The target is a crAss001_48 related protein from Enterobacteriaceae, possibly a single domain of it. Its site is mostly helical, with a hydrophobic patch bordered by polar and charged side chains.

Target sequence: MTQKFKDMPLYIGTLYANATLMSRATYNEFRGWTLPANEQGDEVGYLVINPQGKSNTPHAEGYASWIPKDLFESTHLLVGDVSDLPPFHQLLKAERTQLIDRIQKLVAYIGTEHFLSLDAFEQSRLNSQLDYMQSYRRELDERLIALAEAEKEKTPAA

Starting design, a 90-residue minibinder: MSKEEIKEIRKRAGKLEKIFLKSDNIEILTKLSKGYTEHELLQVSNYLRIGIVKAQGDQDEDDTKEARQEERKYRKALKKLEKAIKLAFK

Co-folded model of the target and the binder:
């Protein structure tokens, strides 16, 4: 990473959002904006709604933005349709989704020739990291099962 | 490490992995493990961990009895490998 702004510390994102496929042109209509002549209206991306942000359009509850498809998909994971679940249950499923992605990426790296070239201590540390991540995933699975059972007791007719 | 050395490690580790997946005889597994290098044994553990994660992914797509048995097979093999290494290199 070439750092041109030496006084800008690194941040990571902690928010999640609802999103749907939308062209740039359709997003500009959604916002009540005229599409600039130098922009590709047919470019595919996502309408992104951050429910934790201040509403910036009367058509959405939360902060609306548009992100090009490749950028959005490289920086977001699909959790699924969880809108009918309690908020805590939604967060737990999102946490599990992120953890599985990290596990799969670590395992993919462990399978490379480059991993074999690491010293034995580093290989062992990464294997241990994977083992702890697997234990963490198992606990999330158990908690999700317990939450699902608790919801059945609230609505026993199903 | 040369490309040829990596290829040999992968080949030997794959062979030993298959034995750990099939055999429950810890004395034989321990004796075999003594004939492998630390890098080769680490690679066996890597293959077994990859197998566990793949089986979990299969269960996420279609949670079958067969997919659960596959995960148990790899987990059991990894435990056997850890035990065999401990016994072989006390």
């Amino acid at each position: 990473m070439t750092q041109k702004f030496k006084d800008m510390p690194l941040y990571i994102g902690t928010l999640y959002a609802n999103a749907t496929l939308m062209s740039r042109a359709t997003y500009n209509e959604f916002r009540g904006w005229t599409l600039p002549a130098n922009e590709q209206g047919d470019e595919v991306g996502y309408l992104v709604i951050n429910p934790q942000g201040k509403s910036n359009t009367p058509h959405a509850e939360g902060y609306a933005s548009w992100i090009p498809k490749d950028l959005f998909e490289s920086t977001h994971l699909l959790v699924g349709d969880v809108s009918d679940l309690p908020p805590f249950h939604q967060l737990l499923k999102a946490e599990r989704t992120q953890l599985i992605d990290r596990i799969q990426k670590l395992v993919a790296y462990i399978g490379t020739e480059h991993f074999l070239s690491l010293d034995a201590f580093e290989q062992s540390r990464l294997n241990s990291q994977l083992d702890y991540m697997q234990s963490y995933r198992r606990e999330l699975d158990e908690r999700l099962i317990a939450l699902a059972e608790a919801e059945k007791e609230k609505t026993p007719a199903a | 490490m040369s490309k040829e050395e990596i290829k040999e490690i992968r080949k030997r580790a794959g062979k030993l992995e298959k034995i750990f997946l099939k055999s429950d005889n810890i004395e034989i597994l321990t004796k075999l493990s003594k004939g492998y290098t630390e890098h080769e044994l680490l690679q066996v553990s890597n293959y077994l961990r990859i197998g566990i994660v793949k089986a979990q992914g299969d269960q996420d797509e279609d949670d079958t009895k067969e997919a659960r048995q596959e995960e148990r097979k790899y987990r059991k093999a990894l435990k056997k490998l850890e035990k065999a290494i401990k016994l072989a290199f006390k």

All structures and binding effects described here are computed, not measured. The binder meets the target mainly through helix 3, with helices 1 and 4 alongside. Each step edits the binder and is compared with the parent, the best design so far.

Step 1 makes Ile6Met and Glu38Ile. Ile6, in helix 1, rests against target Glu113, and Glu38, in helix 3, grazes target Ala120. The variant ranks about level with the parent and is not kept. Met6 extends to target Leu116 and Ser117, but Ile38 finds no lasting partner and binder Leu42 loses target Gln123, so gains and losses may cancel.

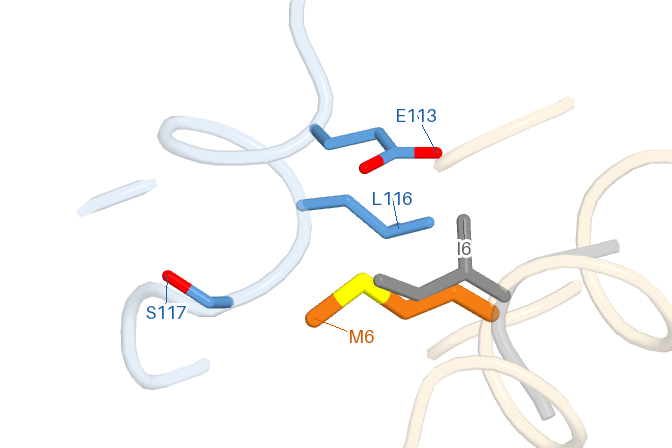
Ile6Met beside target Glu113, Leu116 and Ser117, with the old side chain gray, the new one orange and target residues blue. These views use one predicted model apiece and draw its polar contacts as dashes; only those that persist from model to model count as bonds in the text.

Step 2 combines Gln43His and Arg49Glu in helix 3. Gln43 lies against target Leu116, while Arg49 lies along target Asn127 and Leu130 and forms a salt bridge with Asp131. This design is expected to be a far weaker binder. It cannot be placed reliably on the target. Repulsion between Glu49 and Asp131 is a plausible cause, though His43 may contribute.

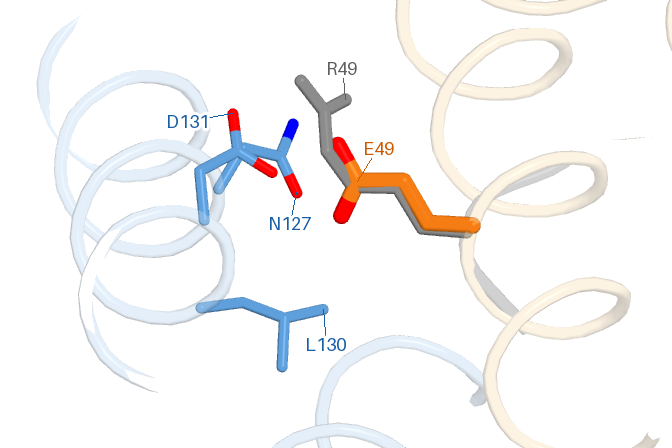
Arg49Glu, laid onto the parent's pose, with target Asn127, Leu130 and Asp131.

Step 3 tests Asn46Leu and Ile50Val in helix 3. Asn46 touches target Ile110 and Phe115 and hydrogen-bonds to Asn127, and Ile50 sits on target Val107. The pair ranks lower. Both replacements keep their neighbors, but leucine cannot make the hydrogen bond, and binder Gln56 loses its own to target Gln134. These polar losses may outweigh new packing by binder Ile6, Arg10 and Leu42.

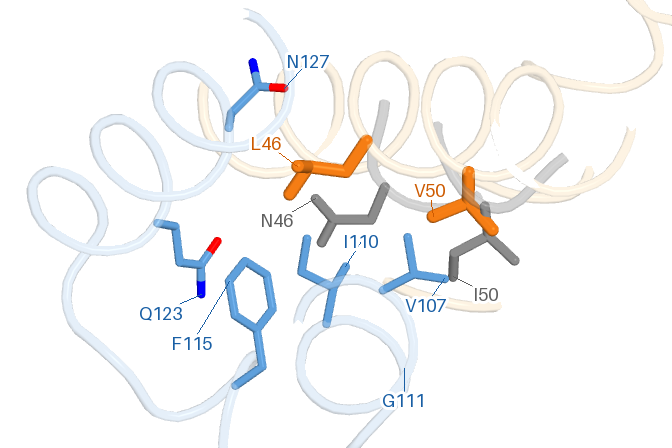
Asn46Leu and Ile50Val with target Val107, Ile110, Gly111, Phe115, Gln123 and Asn127.

In step 4, Lys90Ser changes the binder's C-terminal residue, which has no stable contact with the target. The ranking is essentially unchanged, and the parent stays. Ser90 also remains clear of the interface.

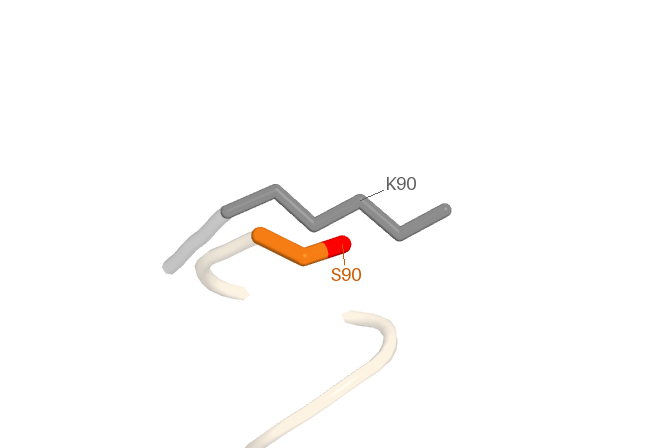
Lys90Ser, with no target residue near enough to draw.

Step 5 makes Arg49Gln alone, replacing the side chain that spans target Asn127, Leu130 and Asp131. The variant is far inferior by the score. Again no dependable binding mode emerges. Since a neutral residue is enough to cause this, the interface probably needs arginine's positive charge, its reach, or both.

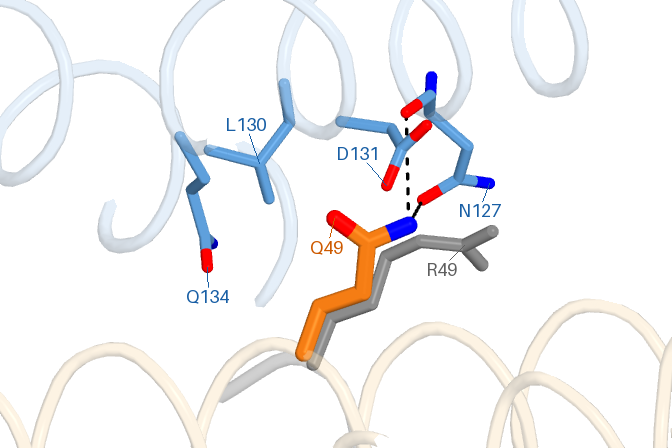
Arg49Gln with target Asn127, Leu130, Asp131 and Gln134.

Step 6 pairs Gln43Leu with Ile50Val, at the contacts with target Leu116 and Val107, respectively. The result ranks far lower, and its position on the target is uncertain. Val50 still allowed a defined complex in step 3, which casts suspicion on the loss of Gln43, but neither edit is tested alone.

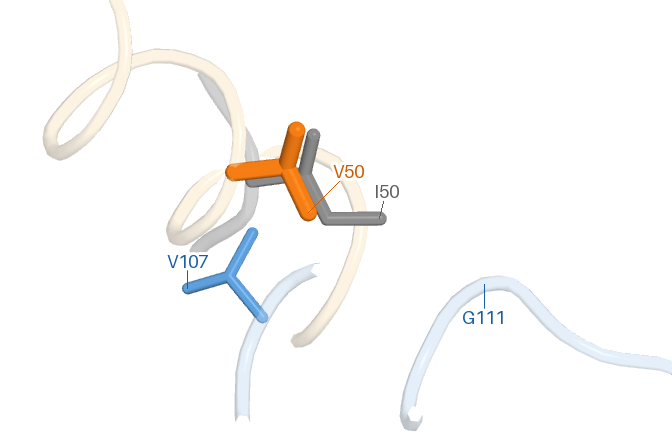
Ile50Val with target Val107 and Gly111.

Step 7 introduces Arg10Lys in helix 1 and Gln56Glu in helix 3. Arg10 packs and forms a salt bridge with target Glu113 and hydrogen-bonds to the Gly111 backbone. Gln56 hydrogen-bonds to target Gln134 and leans on Arg137. A weaker binder is expected. Lys10 keeps only the salt bridge, while Glu56 keeps its hydrogen bond and pairs with Arg137. The reduced contact at position 10 could be the cost, but the two effects cannot be separated.

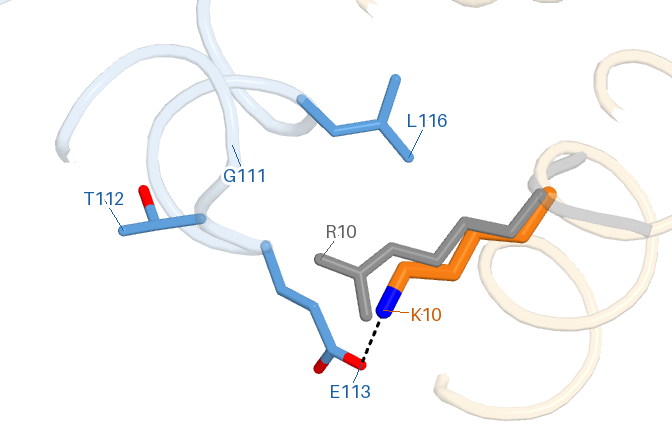
Arg10Lys with target Gly111, Thr112, Glu113 and Leu116.

Step 8, Arg10His, changes only the partner of target Gly111 and Glu113. It ranks below the parent. His10 touches target Leu116 but makes neither the salt bridge nor the hydrogen bond, probably because histidine is shorter and mostly uncharged.

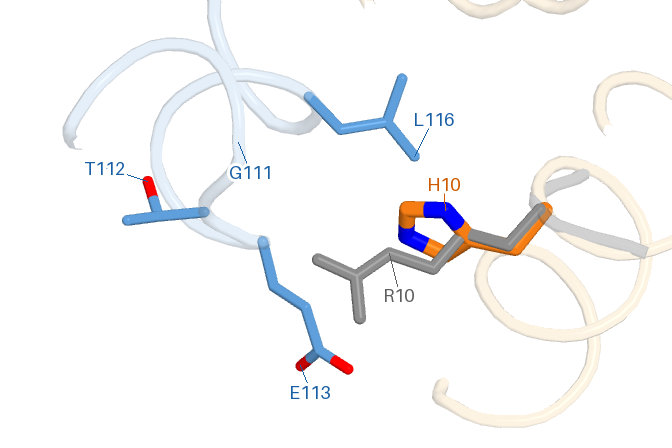
Arg10His with target Gly111, Thr112, Glu113 and Leu116.

Step 9 makes Glu38Val and His39Tyr in helix 3. Glu38 only skims target Ala120, and His39 is in marginal contact with target Leu116, Leu118 and Gln123. The variant is expected to be a stronger binder and becomes the parent. Tyr39 settles against target Asp119 and Ala120 and hydrogen-bonds to the Ala120 backbone, whereas Val38 has no persistent contact. The longer aromatic side chain is the likelier source of the gain, although removing an acid near Asp119 could also help.

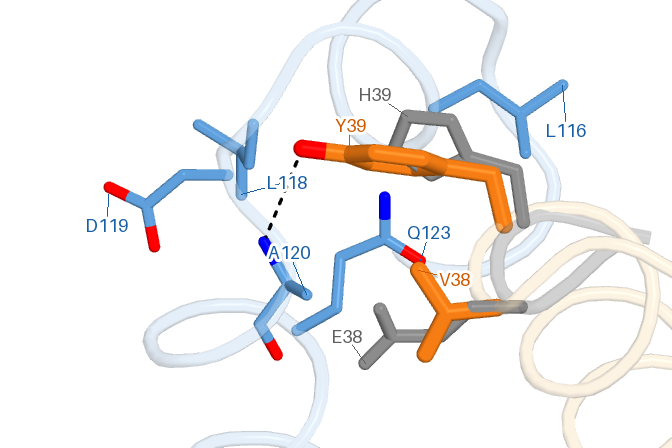
His39Tyr and Glu38Val with target Leu116, Leu118, Asp119, Ala120 and Gln123.

Step 10 applies Met1Trp and Ile50Trp. The N-terminal Met1 brushes target Leu116, and Ile50 in this parent contacts target Val107 and Ile110. By the score, the design is far inferior. No convincing complex is predicted. Tryptophan may be too bulky for the space against Val107, though Trp1 could share responsibility.

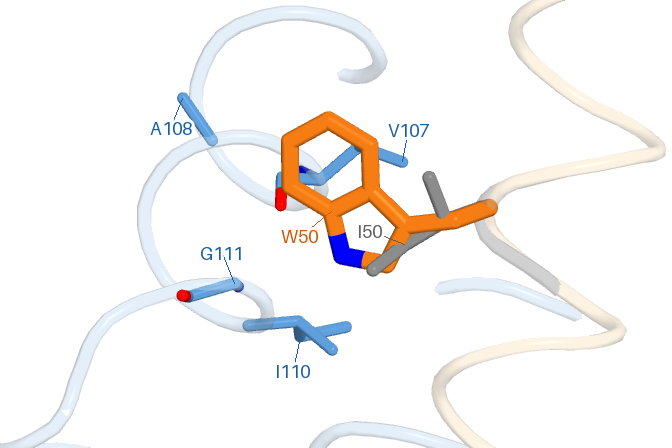
Ile50Trp, laid onto the parent's pose, with target Val107, Ala108, Ile110 and Gly111.

Step 11 makes Phe20Met in helix 1 and Tyr47Arg in helix 3, where neither original residue consistently reaches the target. The variant ranks lower. The new residues stay out of contact too, and binder Tyr39 even gains target Gln123. The contacts do not explain the decline, which might reflect poorer packing within the binder.

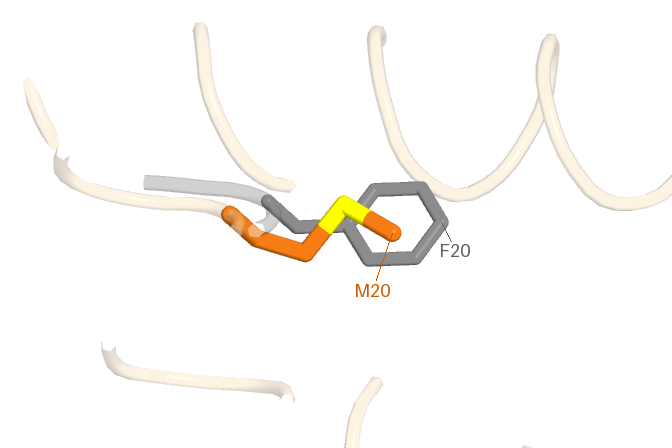
Phe20Met, with no target residue near enough to draw.

Step 12 combines Arg10Thr and Gln56Trp. Arg10 now engages target Gly111, Glu113 and Leu116, and Gln56 hydrogen-bonds to target Gln134. The combination is expected to be a weaker binder. Thr10 hardly reaches Leu116, and Trp56 lies on target Arg137 without the Gln134 bond. Binder Asp60 also loses its salt bridge to Arg137, and Tyr39 leaves target Asp119. Lost polar pairing at both ends of the site likely contributes.

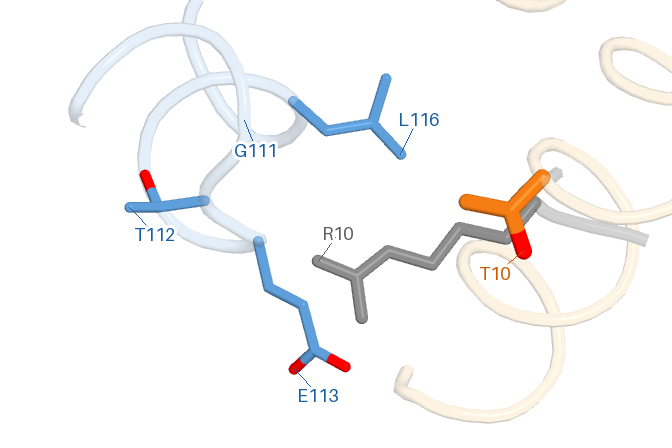
Arg10Thr with target Gly111, Thr112, Glu113 and Leu116.

In step 13, Glu82Lys replaces a helix 4 acid that sits close to another acid, target Asp131. This single edit is superior by the score and is carried forward. Lys82 forms a salt bridge with Asp131, so the gain probably comes from turning repulsion into attraction.

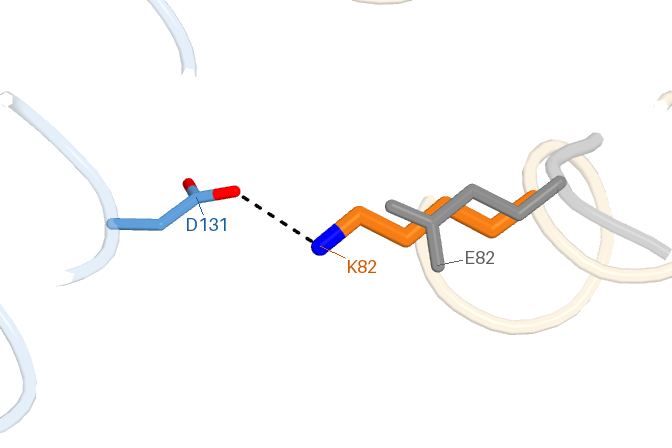
Glu82Lys with target Asp131.

Step 14 makes Arg10Lys and Arg75Asn. Arg10 contacts target Gly111, Glu113 and Leu116, and Arg75, in helix 4, lies near the similarly charged target Arg138. The pair ranks higher and forms the new parent. Lys10 gives up the Gly111 hydrogen bond but keeps the salt bridge and packs against Glu113 and Leu116. Asn75 has no regular partner. Relief of repulsion at position 75 is a reasonable explanation, but it is not isolated. Because Lys10 also appears in the lower-ranked step 7, its own effect remains unclear.

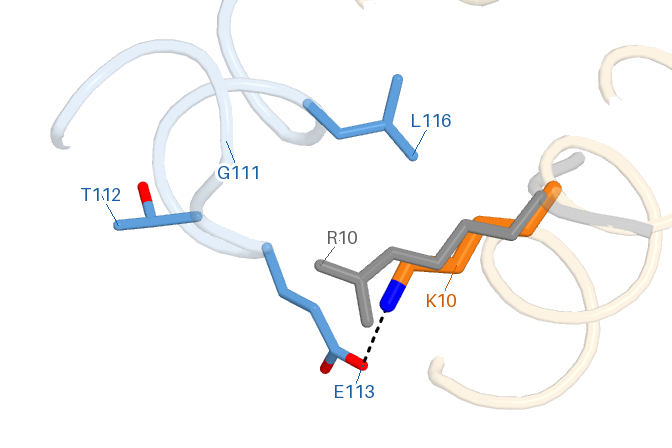
Arg10Lys with target Gly111, Thr112, Glu113 and Leu116.

Step 15 tests Ile50Phe and Leu78Lys. Ile50 rests on target Val107, and Leu78, in helix 4, lightly touches target Asp131. The variant is expected to be a far weaker binder, and its placement is unreliable. As with tryptophan, an aromatic ring at position 50 may crowd the interface, although Lys78 could instead disturb the binder's own packing.

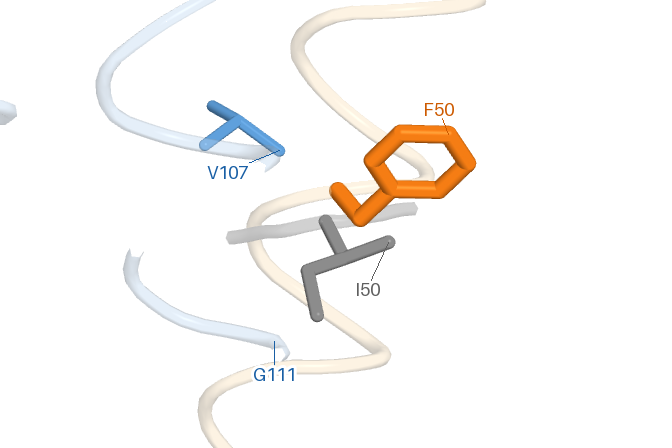
Ile50Phe with target Val107 and Gly111.

Step 16 is Met1Tyr, at the terminal residue that grazes target Leu116. It is inferior by the score. Tyr1 touches Leu116 just as faintly, so the contacts offer no reason.

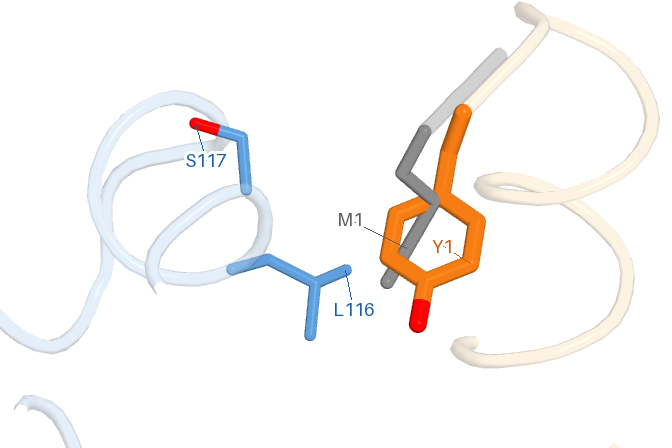
Met1Tyr with target Leu116 and Ser117.

Step 17 makes Ala13Gly in helix 1 and Gly57Ala in helix 3, both without sustained target contact. The design ranks about the same and is not adopted. Gly13 stays out of contact and Ala57 just reaches target Gln104, apparently too little to matter.

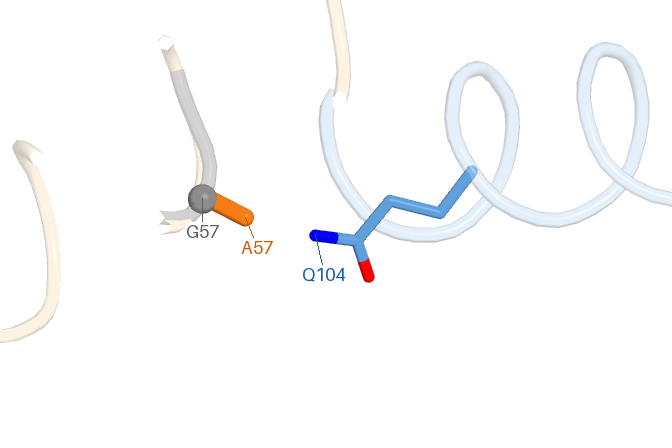
Gly57Ala with target Gln104.

The best design overall comes from step 14 and carries Arg10Lys, Glu38Val, His39Tyr, Arg75Asn and Glu82Lys. It ranks far higher than the start, and its interface is predicted with confidence.

Final sequence: MSKEEIKEIKKRAGKLEKIFLKSDNIEILTKLSKGYTVYELLQVSNYLRIGIVKAQGDQDEDDTKEARQEERKYNKALKKLKKAIKLAFK

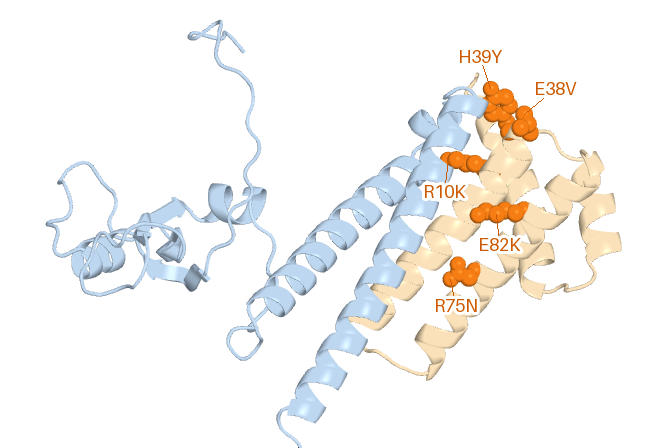
The final complex, with the target pale blue, the binder pale orange and the side chains that differ from the start as orange spheres.

Against this target, the predictions favor a central helix with aliphatic side chains on the hydrophobic patch: binder Ile50 on Val107, Val53 on Ile103 and Val107, and Leu42 on Ala120 and Gln123. Around these, the best design keeps Gln43 against target Leu116, Asn46 bonded to Asn127, Gln56 bonded to Gln134 and Arg137, and Asp60 paired with Arg96 and Arg137. Tyr39, with Val38 beside it, covers target Ala120 and bonds to its backbone. These choices are supported only by combined edits or by modelled contacts.

Single edits give the clearest evidence, and they favor matching the target's acids with long, positive side chains: arginine at binder position 49 and lysine at 82 for Asp131, and a basic residue at 10 for Glu113, where lysine also serves. The predictions argue against like charges facing target Asp131 and probably Arg138, and against shorter, neutral residues at binder positions 10 and 49. Less certainly, they also disfavor aromatic bulk at positions 1 and 50 and hydrophobic replacements for the amides at 43, 46 and 56.